# Fitting a minibinder to the helical face of a bacteriophage protein

A binding site made of helices often mixes two kinds of chemistry. On this target, a bacteriophage protein from Enterobacteriaceae, leucine, isoleucine and methionine lay among lysine, arginine and glutamate. The problem for a binder was to cover nonpolar surface without cutting the neighboring charges off from water or a polar partner. Every statement about binding here was deduced from computed structures, and none came from experiment.

Target sequence: MKGLDLERMTPEKIHGIGLECIRRAKAMEESGATKDAIRKNLLPVMQRMKQARHELQTAVDQMIDKTADLERRMEQMEKALDSMLSQDVDNGQ

Starting binder, 67 residues forming three helices: MSLIESLEESIEVLRKYFGDDPDVQGMIIFLELIIEAAKKRGGDDVSEEDFAKANKEAAIKFKEKFQ

Backbone model:
Amino acid sequence: MKGLDLERMTPEKIHGIGLECIRRAKAMEESGATKDAIRKNLLPVMQRMKQARHELQTAVDQMIDKTADLERRMEQMEKALDSMLSQDVDNGQ
Amino acid sequence: MSLIESLEESIEVLRKYFGDDPDVQGMIIFLELIIEAAKKRGGDDVSEEDFAKANKEAAIKFKEKFQ
Repeated sequence: MKGLDLERMTPEKIHGIGLECIRRAKAMEESGATKDAIRKNLLPVMQRMKQARHELQTAVDQMIDKTADLERRMEQMEKALDSMLSQDVDNGQ
Repeated sequence: MSLIESLEESIEVLRKYFGDDPDVQGMIIFLELIIEAAKKRGGDDVSEEDFAKANKEAAIKFKEKFQ
């Protein structure tokens, strides 16, 4: 096992947090709890979900930026290779 | 309970108890994109690839909406 999930949220994690919210809300509603009591009970689970969503969104933004940077670097390497191949005609003239 | 049904109920809970929170509104958009992806596949299954695509689309839509 690796720490490969440190930068990414999985469907199972989001789904599990959602299921816990549903189970708590429904149980408390059936017991006649007030909306305020239910909201207070759900708040810690909701904060975890919001933080996880934020972290995932940040990782996606970073991936987009890295992809653009890699494309620029690949173009620069192609130009450098072309220059080297042209200079391979014994540029030591 | 199916993935689509559980996500739809999660959205209902989020809207009912936290609907005025802007961060929660953004999470609802993300969940709605996941549901749409699952429905397009004709089932209750969303691959890791579809999940990542929906998350990427949600991030882009957030940038467009607040720029």

Each design was compared with the parent sequence, meaning the best one up to that point.

## The ends and center of the binding face

The first design was E9Y/F30Y/F51I. Binder Glu9 had rested against target Ile22 and formed a salt bridge with Lys26, while Phe30 had touched target Arg53 and Leu56, and Phe51 target Pro11 and Ile14. Predicted affinity was about the same, and the parent sequence stayed. The variant could not be placed reliably on the target, leaving that tolerance unexplained.

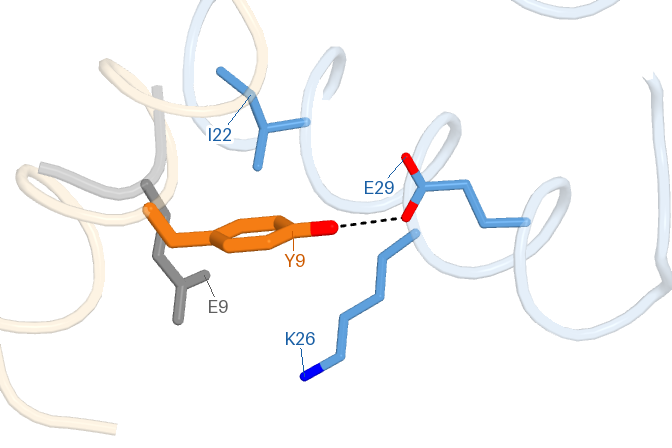
E9Y is shown near target Ile22, Lys26 and Glu29, with the old side chain gray, the new one orange and target residues blue. Dashes in these pictures mark polar contacts in a single prediction; the text counts only contacts that most of the models share.

E9D/F51Y/K63E altered two of the same positions along with binder Lys63, the salt-bridge partner of target Asp61. The set was predicted to be harmless but was not retained. The shorter Asp9 kept target Ile22 and lost Lys26, Tyr51 met Pro11 and Leu56, and Glu63 had no lasting partner. A new hydrogen bond from binder Asn55 to target Arg53 may have offset the lost charge pairs.

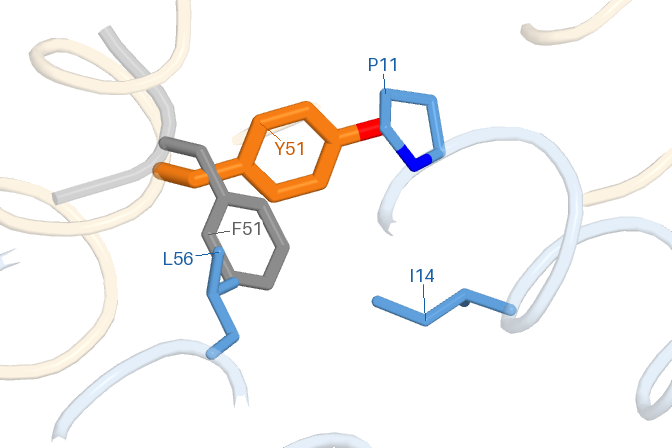
F51Y is shown near target Pro11, Ile14 and Leu56, with the old binder laid onto the new pose.

M27F/A59S replaced a methionine lying against target Met49, Lys50 and Arg53 and an alanine touching target Val60. Predicted binding hardly moved, so the parent sequence stood. Phe27 exchanged target Lys50 for Ile14, and Ser59 hydrogen-bonded to target Arg53 and Gln57. These gains may have been canceled nearby, where binder Lys56 and Lys63 lost their contacts with Val60 and Asp61.

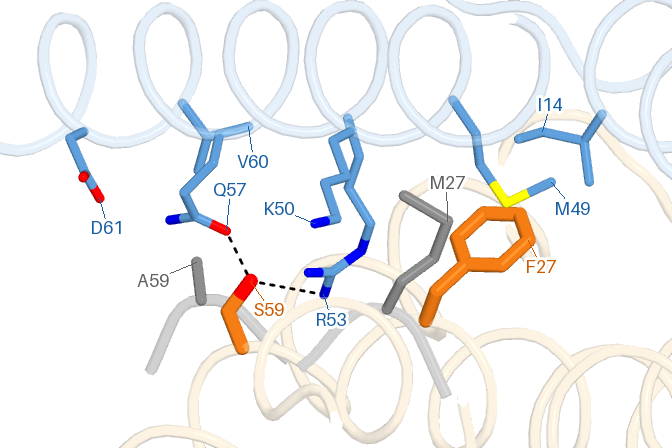
M27F and A59S are shown with target residues including Ile14, Met49, Arg53, Gln57 and Val60.

## Along the first and third helices

In E9W/Y17L/F51M, changes at Glu9 and Phe51 accompanied replacement of binder Tyr17. That tyrosine had nestled among target Lys35, Ile38, Arg39 and Leu42, with a hydrogen bond to Glu29 and a backbone hydrogen bond to Arg39. The design was predicted to bind worse and gave no dependable complex. Leucine lacks both the ring and the hydroxyl, a plausible cost, although the other substitutions could have contributed.

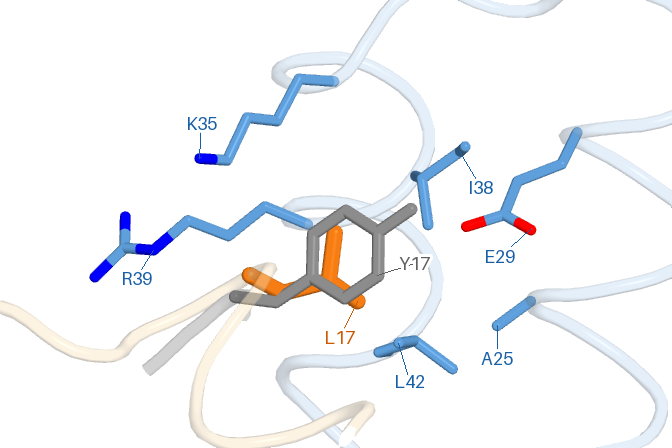
Y17L is shown near target Glu29, Lys35, Ile38 and Leu42, with the variant laid onto the earlier design's pose.

K56V/A58L lay on the binder's third helix, where Lys56 had touched target Val60 and Ala58 had made no persistent contact. Predicted affinity was essentially unchanged, and neither substitution was kept. The binding geometry was too uncertain to show whether the added nonpolar groups reached the target.

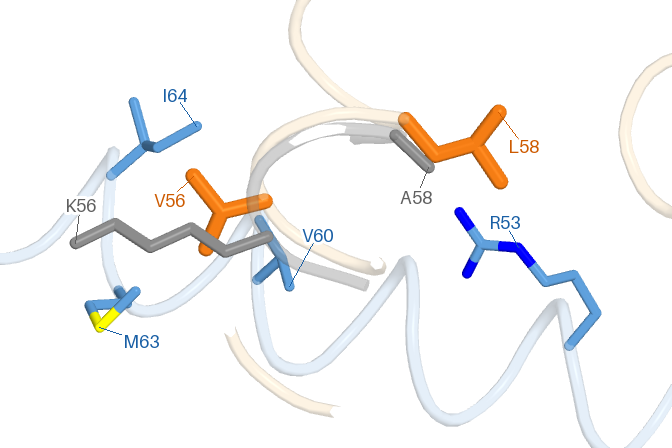
K56V and A58L are shown with target Arg53, Val60, Met63 and Ile64.

E9G/Y17L removed the side chain paired with target Lys26 and the tyrosine bonded to target Glu29. Predicted affinity was lower, with no well-defined bound arrangement. Glycine tends to destabilize helices, but the recurrence of Y17L in an unfavorable design also cast suspicion on the missing tyrosine.

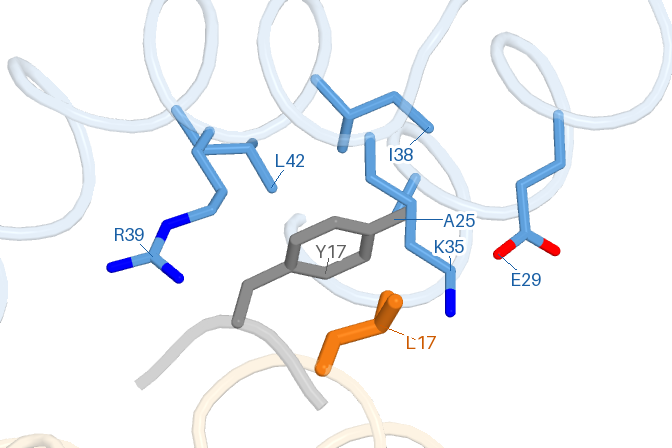
Y17L is shown among target Ala25, Glu29, Lys35, Ile38, Arg39 and Leu42.

S6F/L31V changed a serine hydrogen-bonded to target His15 and a leucine without a regular target partner. The pair was predicted to be harmful, and the contacts could not be read with confidence. Phenylalanine may have been too bulky at position 6, or the β-branched valine may have suited the binder's second helix poorly.

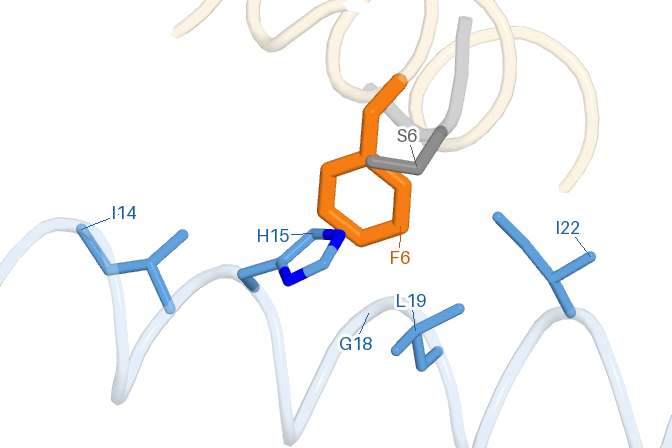
S6F is shown beside target Ile14, His15, Gly18, Leu19 and Ile22.

V13N/Y17D replaced binder Val13, which had covered target Ile22 and Ala25, and Tyr17 one helical turn away. This design was predicted to bind worse. No trustworthy placement emerged, but both substitutions would put polar groups against nonpolar surface, and Asp17 might also repel target Glu29.

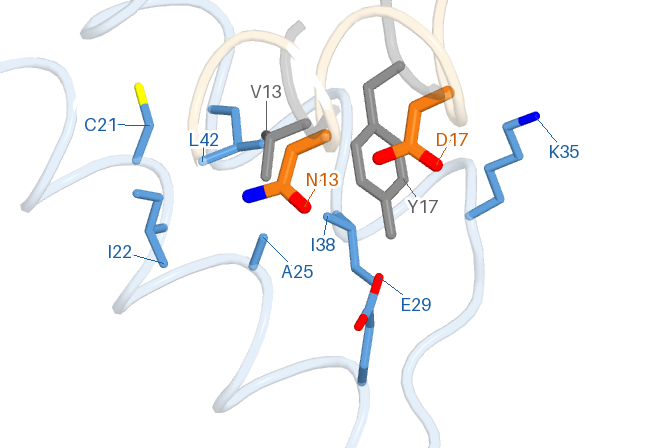
Y17D and V13N are shown near target Ile22, Ala25, Glu29 and Leu42, with the variant laid onto the earlier design's pose.

K56I/A59S altered binder Lys56 and Ala59, both neighbors of target Val60. Predicted affinity was higher, and this design became the parent sequence. Ile56 remained against Val60, while Ser59 touched target Leu56 and Val60 and made a backbone hydrogen bond to Gln57. Elsewhere, binder Ser10, Asn55 and Phe62 gained contact with target Gly18, Pro11 and Arg53, respectively. The pair may have seated the binder more closely. Neither substitution earned the credit alone: A59S and the similarly nonpolar K56V had each appeared in designs with no predicted gain.

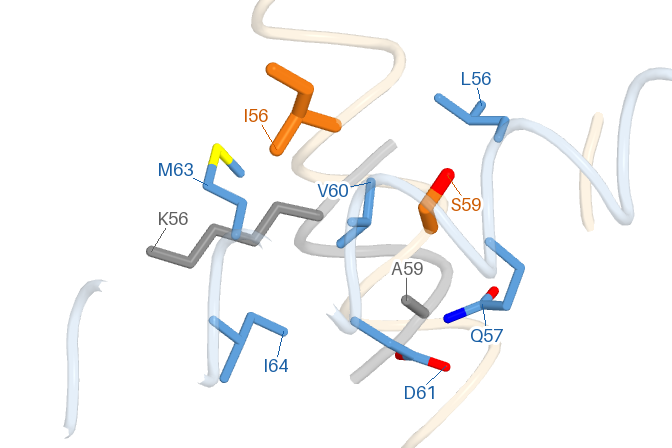
A59S and K56I are shown with target residues including Leu56, Gln57, Val60 and Met63.

## Around target Gly18, Met46 and Arg53

S10G/M27F came next. Binder Ser10 had sat against target Gly18 and hydrogen-bonded to its backbone, and Met27 still lay along target Met49, Lys50 and Arg53. Predicted affinity was far lower, and the complex was poorly defined. Because M27F had been tolerated in another combination, S10G was the likelier cause, as it would remove a hydrogen bond and loosen the helix.

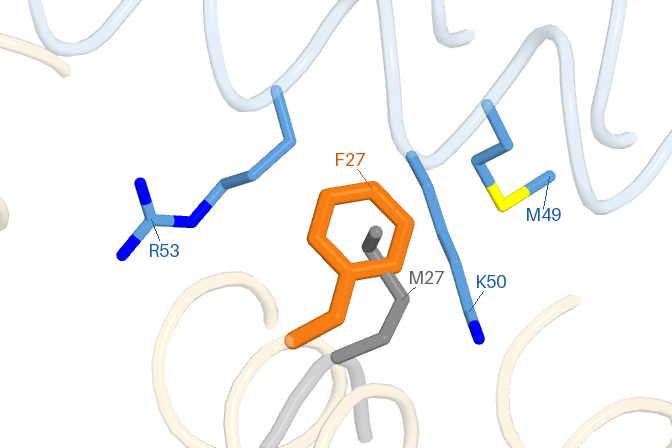
M27F is shown against target Met49, Lys50 and Arg53.

S6D/F62D put acids in place of the serine bonded to target His15 and the phenylalanine touching target Arg53. The combination was predicted to be harmless, and the parent sequence was left as it was. Asp6 kept the His15 bond and reached target Leu19, while Asp62 formed a salt bridge with Arg53 and a hydrogen bond to Gln57. Losses elsewhere, including the salt bridge from binder Asp23 to target Lys50, may have balanced these gains.

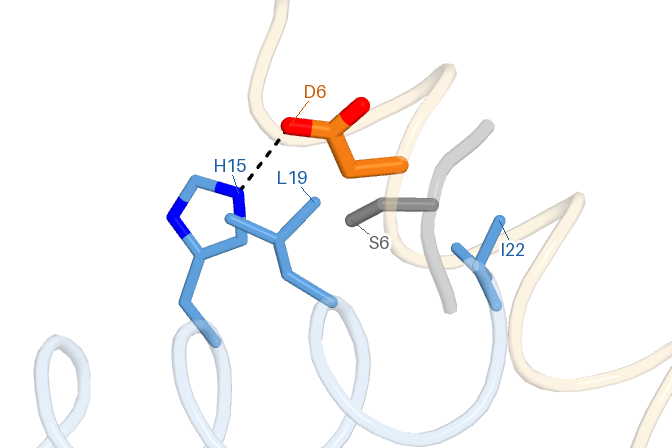
S6D is shown with target His15, Leu19 and Ile22.

Y17L/F18Y/F30Q changed three aromatic residues. Tyr17 had retained its bond to target Glu29, Phe18 had fitted among target Arg39, Leu42, Leu43 and Met46, and Phe30 had met target Ile14, Arg53 and Leu56. The design was predicted to bind far worse and had no reliable docking geometry. The drop exceeded those of the earlier Y17L designs, perhaps because a hydroxyl at position 18 or an amide at position 30 was costly to bury.

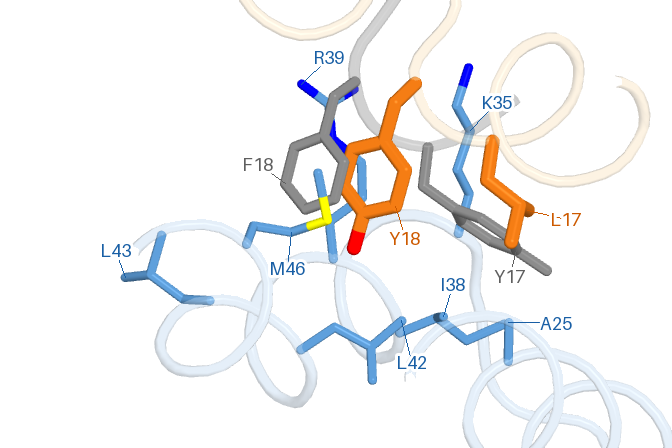
Y17L and F18Y are shown with target residues including Ile38, Arg39, Leu42, Leu43 and Met46.

E9Q/V24W/K63N neutralized the binder's partners for target Lys26 and Asp61 and enlarged Val24, which had touched target Met46. Together the substitutions were predicted to be helpful, and all three passed into the parent sequence. Trp24 spread across target Leu43, Met46, Gln47 and Lys50, while Gln9 and Asn63 hydrogen-bonded to target Lys26 and Gln57, respectively. Binder Leu31 reached target Met49, although Asp23 lost Lys50. Broader burial and new hydrogen bonds may have outweighed the missing salt bridges.

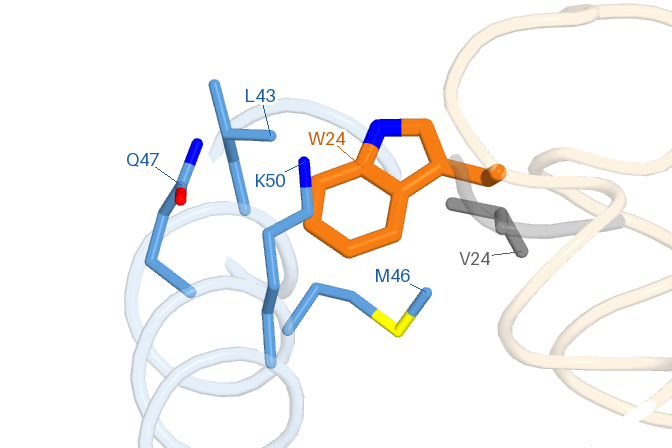
V24W is shown against target Leu43, Met46, Gln47 and Lys50.

## The polar contacts and their nonpolar neighbors

In S6H/K16N/S59Y, binder Ser6 had been bonded to target His15, Lys16 had paired with target Glu29 and made a backbone hydrogen bond to Lys35, and Ser59 had touched target Leu56. Predicted affinity was far lower. Without a credible model of the complex, the cause remained open: rings may have crowded the spaces occupied by serines, and asparagine could not preserve the salt bridge.

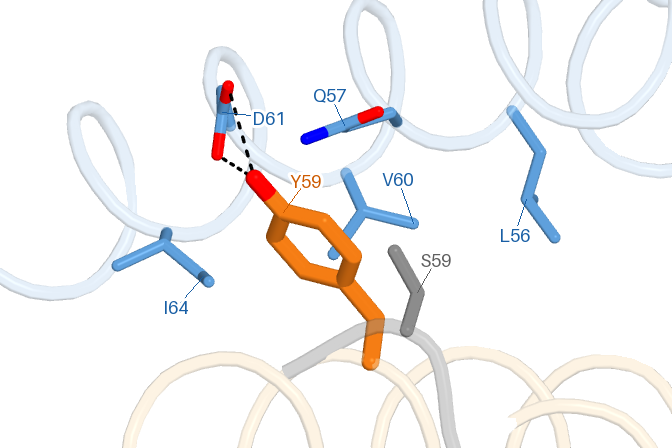
S59Y is shown with target Leu56, Gln57, Val60, Asp61 and Ile64.

S10D/F30P replaced the serine facing target Gly18 and the phenylalanine beside target Ile14, Arg53 and Leu56. The pair was predicted to be very harmful, and the binder's position was unresolved. Either substitution could have been responsible. Aspartate would bring a charge close to the target's backbone, while proline, lacking an amide hydrogen, would tend to break the binder's second helix.

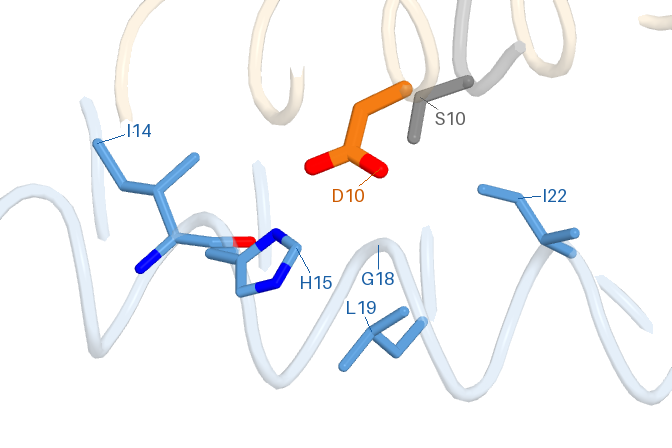
S10D is shown near target Ile14, His15, Gly18, Leu19 and Ile22.

Q9E/W24V/I34L reversed two earlier substitutions, at the glutamine bonded to target Lys26 and the tryptophan covering target Met46 and its neighbors. It also changed binder Ile34, which had only grazed target Ile14. This design was predicted to bind better and became the parent sequence.

Glu9 recovered its salt bridge, Val24 touched only Met46, and Leu34 brushed target Ile14 and Leu56. Binder Met1 gained contacts with target His15 and Ile22, while Ser6 exchanged its His15 bond for contact with Leu19. The local contacts did not clearly explain the gain, though leucine's preference for helices may have helped. Evidently neither Gln9 nor Trp24 was required for the higher predicted affinity.

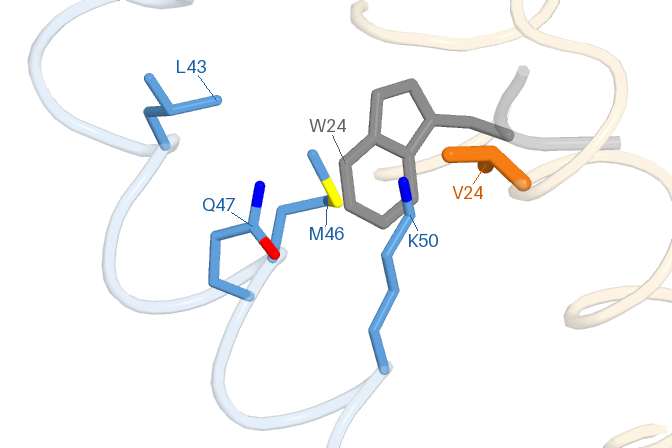
W24V is shown against target Leu43, Met46, Gln47 and Lys50.

M1I/F18L changed the binder's first residue, which had touched target Leu19 and Ile22 and made a backbone hydrogen bond to His15, and the phenylalanine among target Arg39, Leu42, Leu43 and Met46. The design was predicted to bind far worse. Ile1 made no sustained contact, whereas Leu18 kept the same neighbors. Binder Tyr17 also lost its packing against target Arg39, and Leu31 left Met49. The released terminus, a looser fit by the smaller leucine, or both may have been responsible.

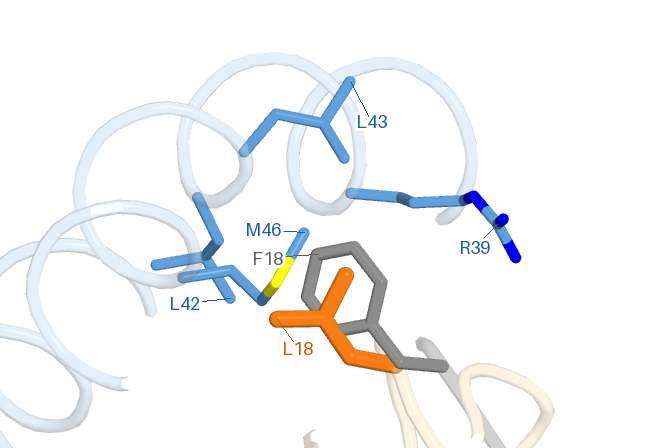
F18L is shown among target Arg39, Leu42, Leu43 and Met46.

## The whole interface

The best design overall came from Q9E/W24V/I34L. It differed from the start by I34L/K56I/A59S/K63N, was predicted to bind far better than that sequence, and had a confidently modeled interface.

Final binder: MSLIESLEESIEVLRKYFGDDPDVQGMIIFLELLIEAAKKRGGDDVSEEDFAKANIEASIKFNEKFQ

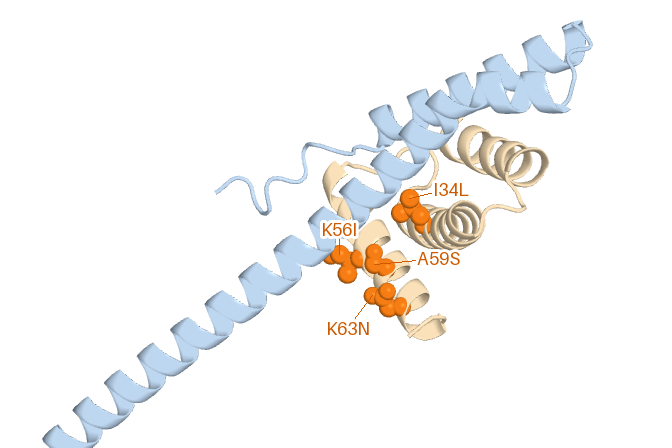
The final complex is shown with the target pale blue, the binder pale orange and the side chains that differ from the start as orange spheres.

The predictions favored a nonpolar center, with binder Tyr17 and Phe18 against the target helix bearing Ile38, Leu42 and Met46, and the tyrosine hydrogen-bonded to target Glu29. Binder Val13, Leu14, Met27 and Phe30 extended that surface. Small serines were favored at position 10, opposite target Gly18, and at position 59, beside target Val60. Ile56, Asn63 and Leu34 belonged to the best combination, although no substitution was tested alone.

At the rim, binder Glu9, Lys16, Asp20 and Asp23 complemented target Lys26, Glu29, Arg39 and Lys50. There was some latitude: position 9 accepted several side chains, position 24 accommodated valine or tryptophan, and position 63 needed no charge. The predictions disfavored combinations that removed the rings at 17 or 18, replaced Ser10, placed rings at 6 or 59, or introduced glycine or proline into a helix.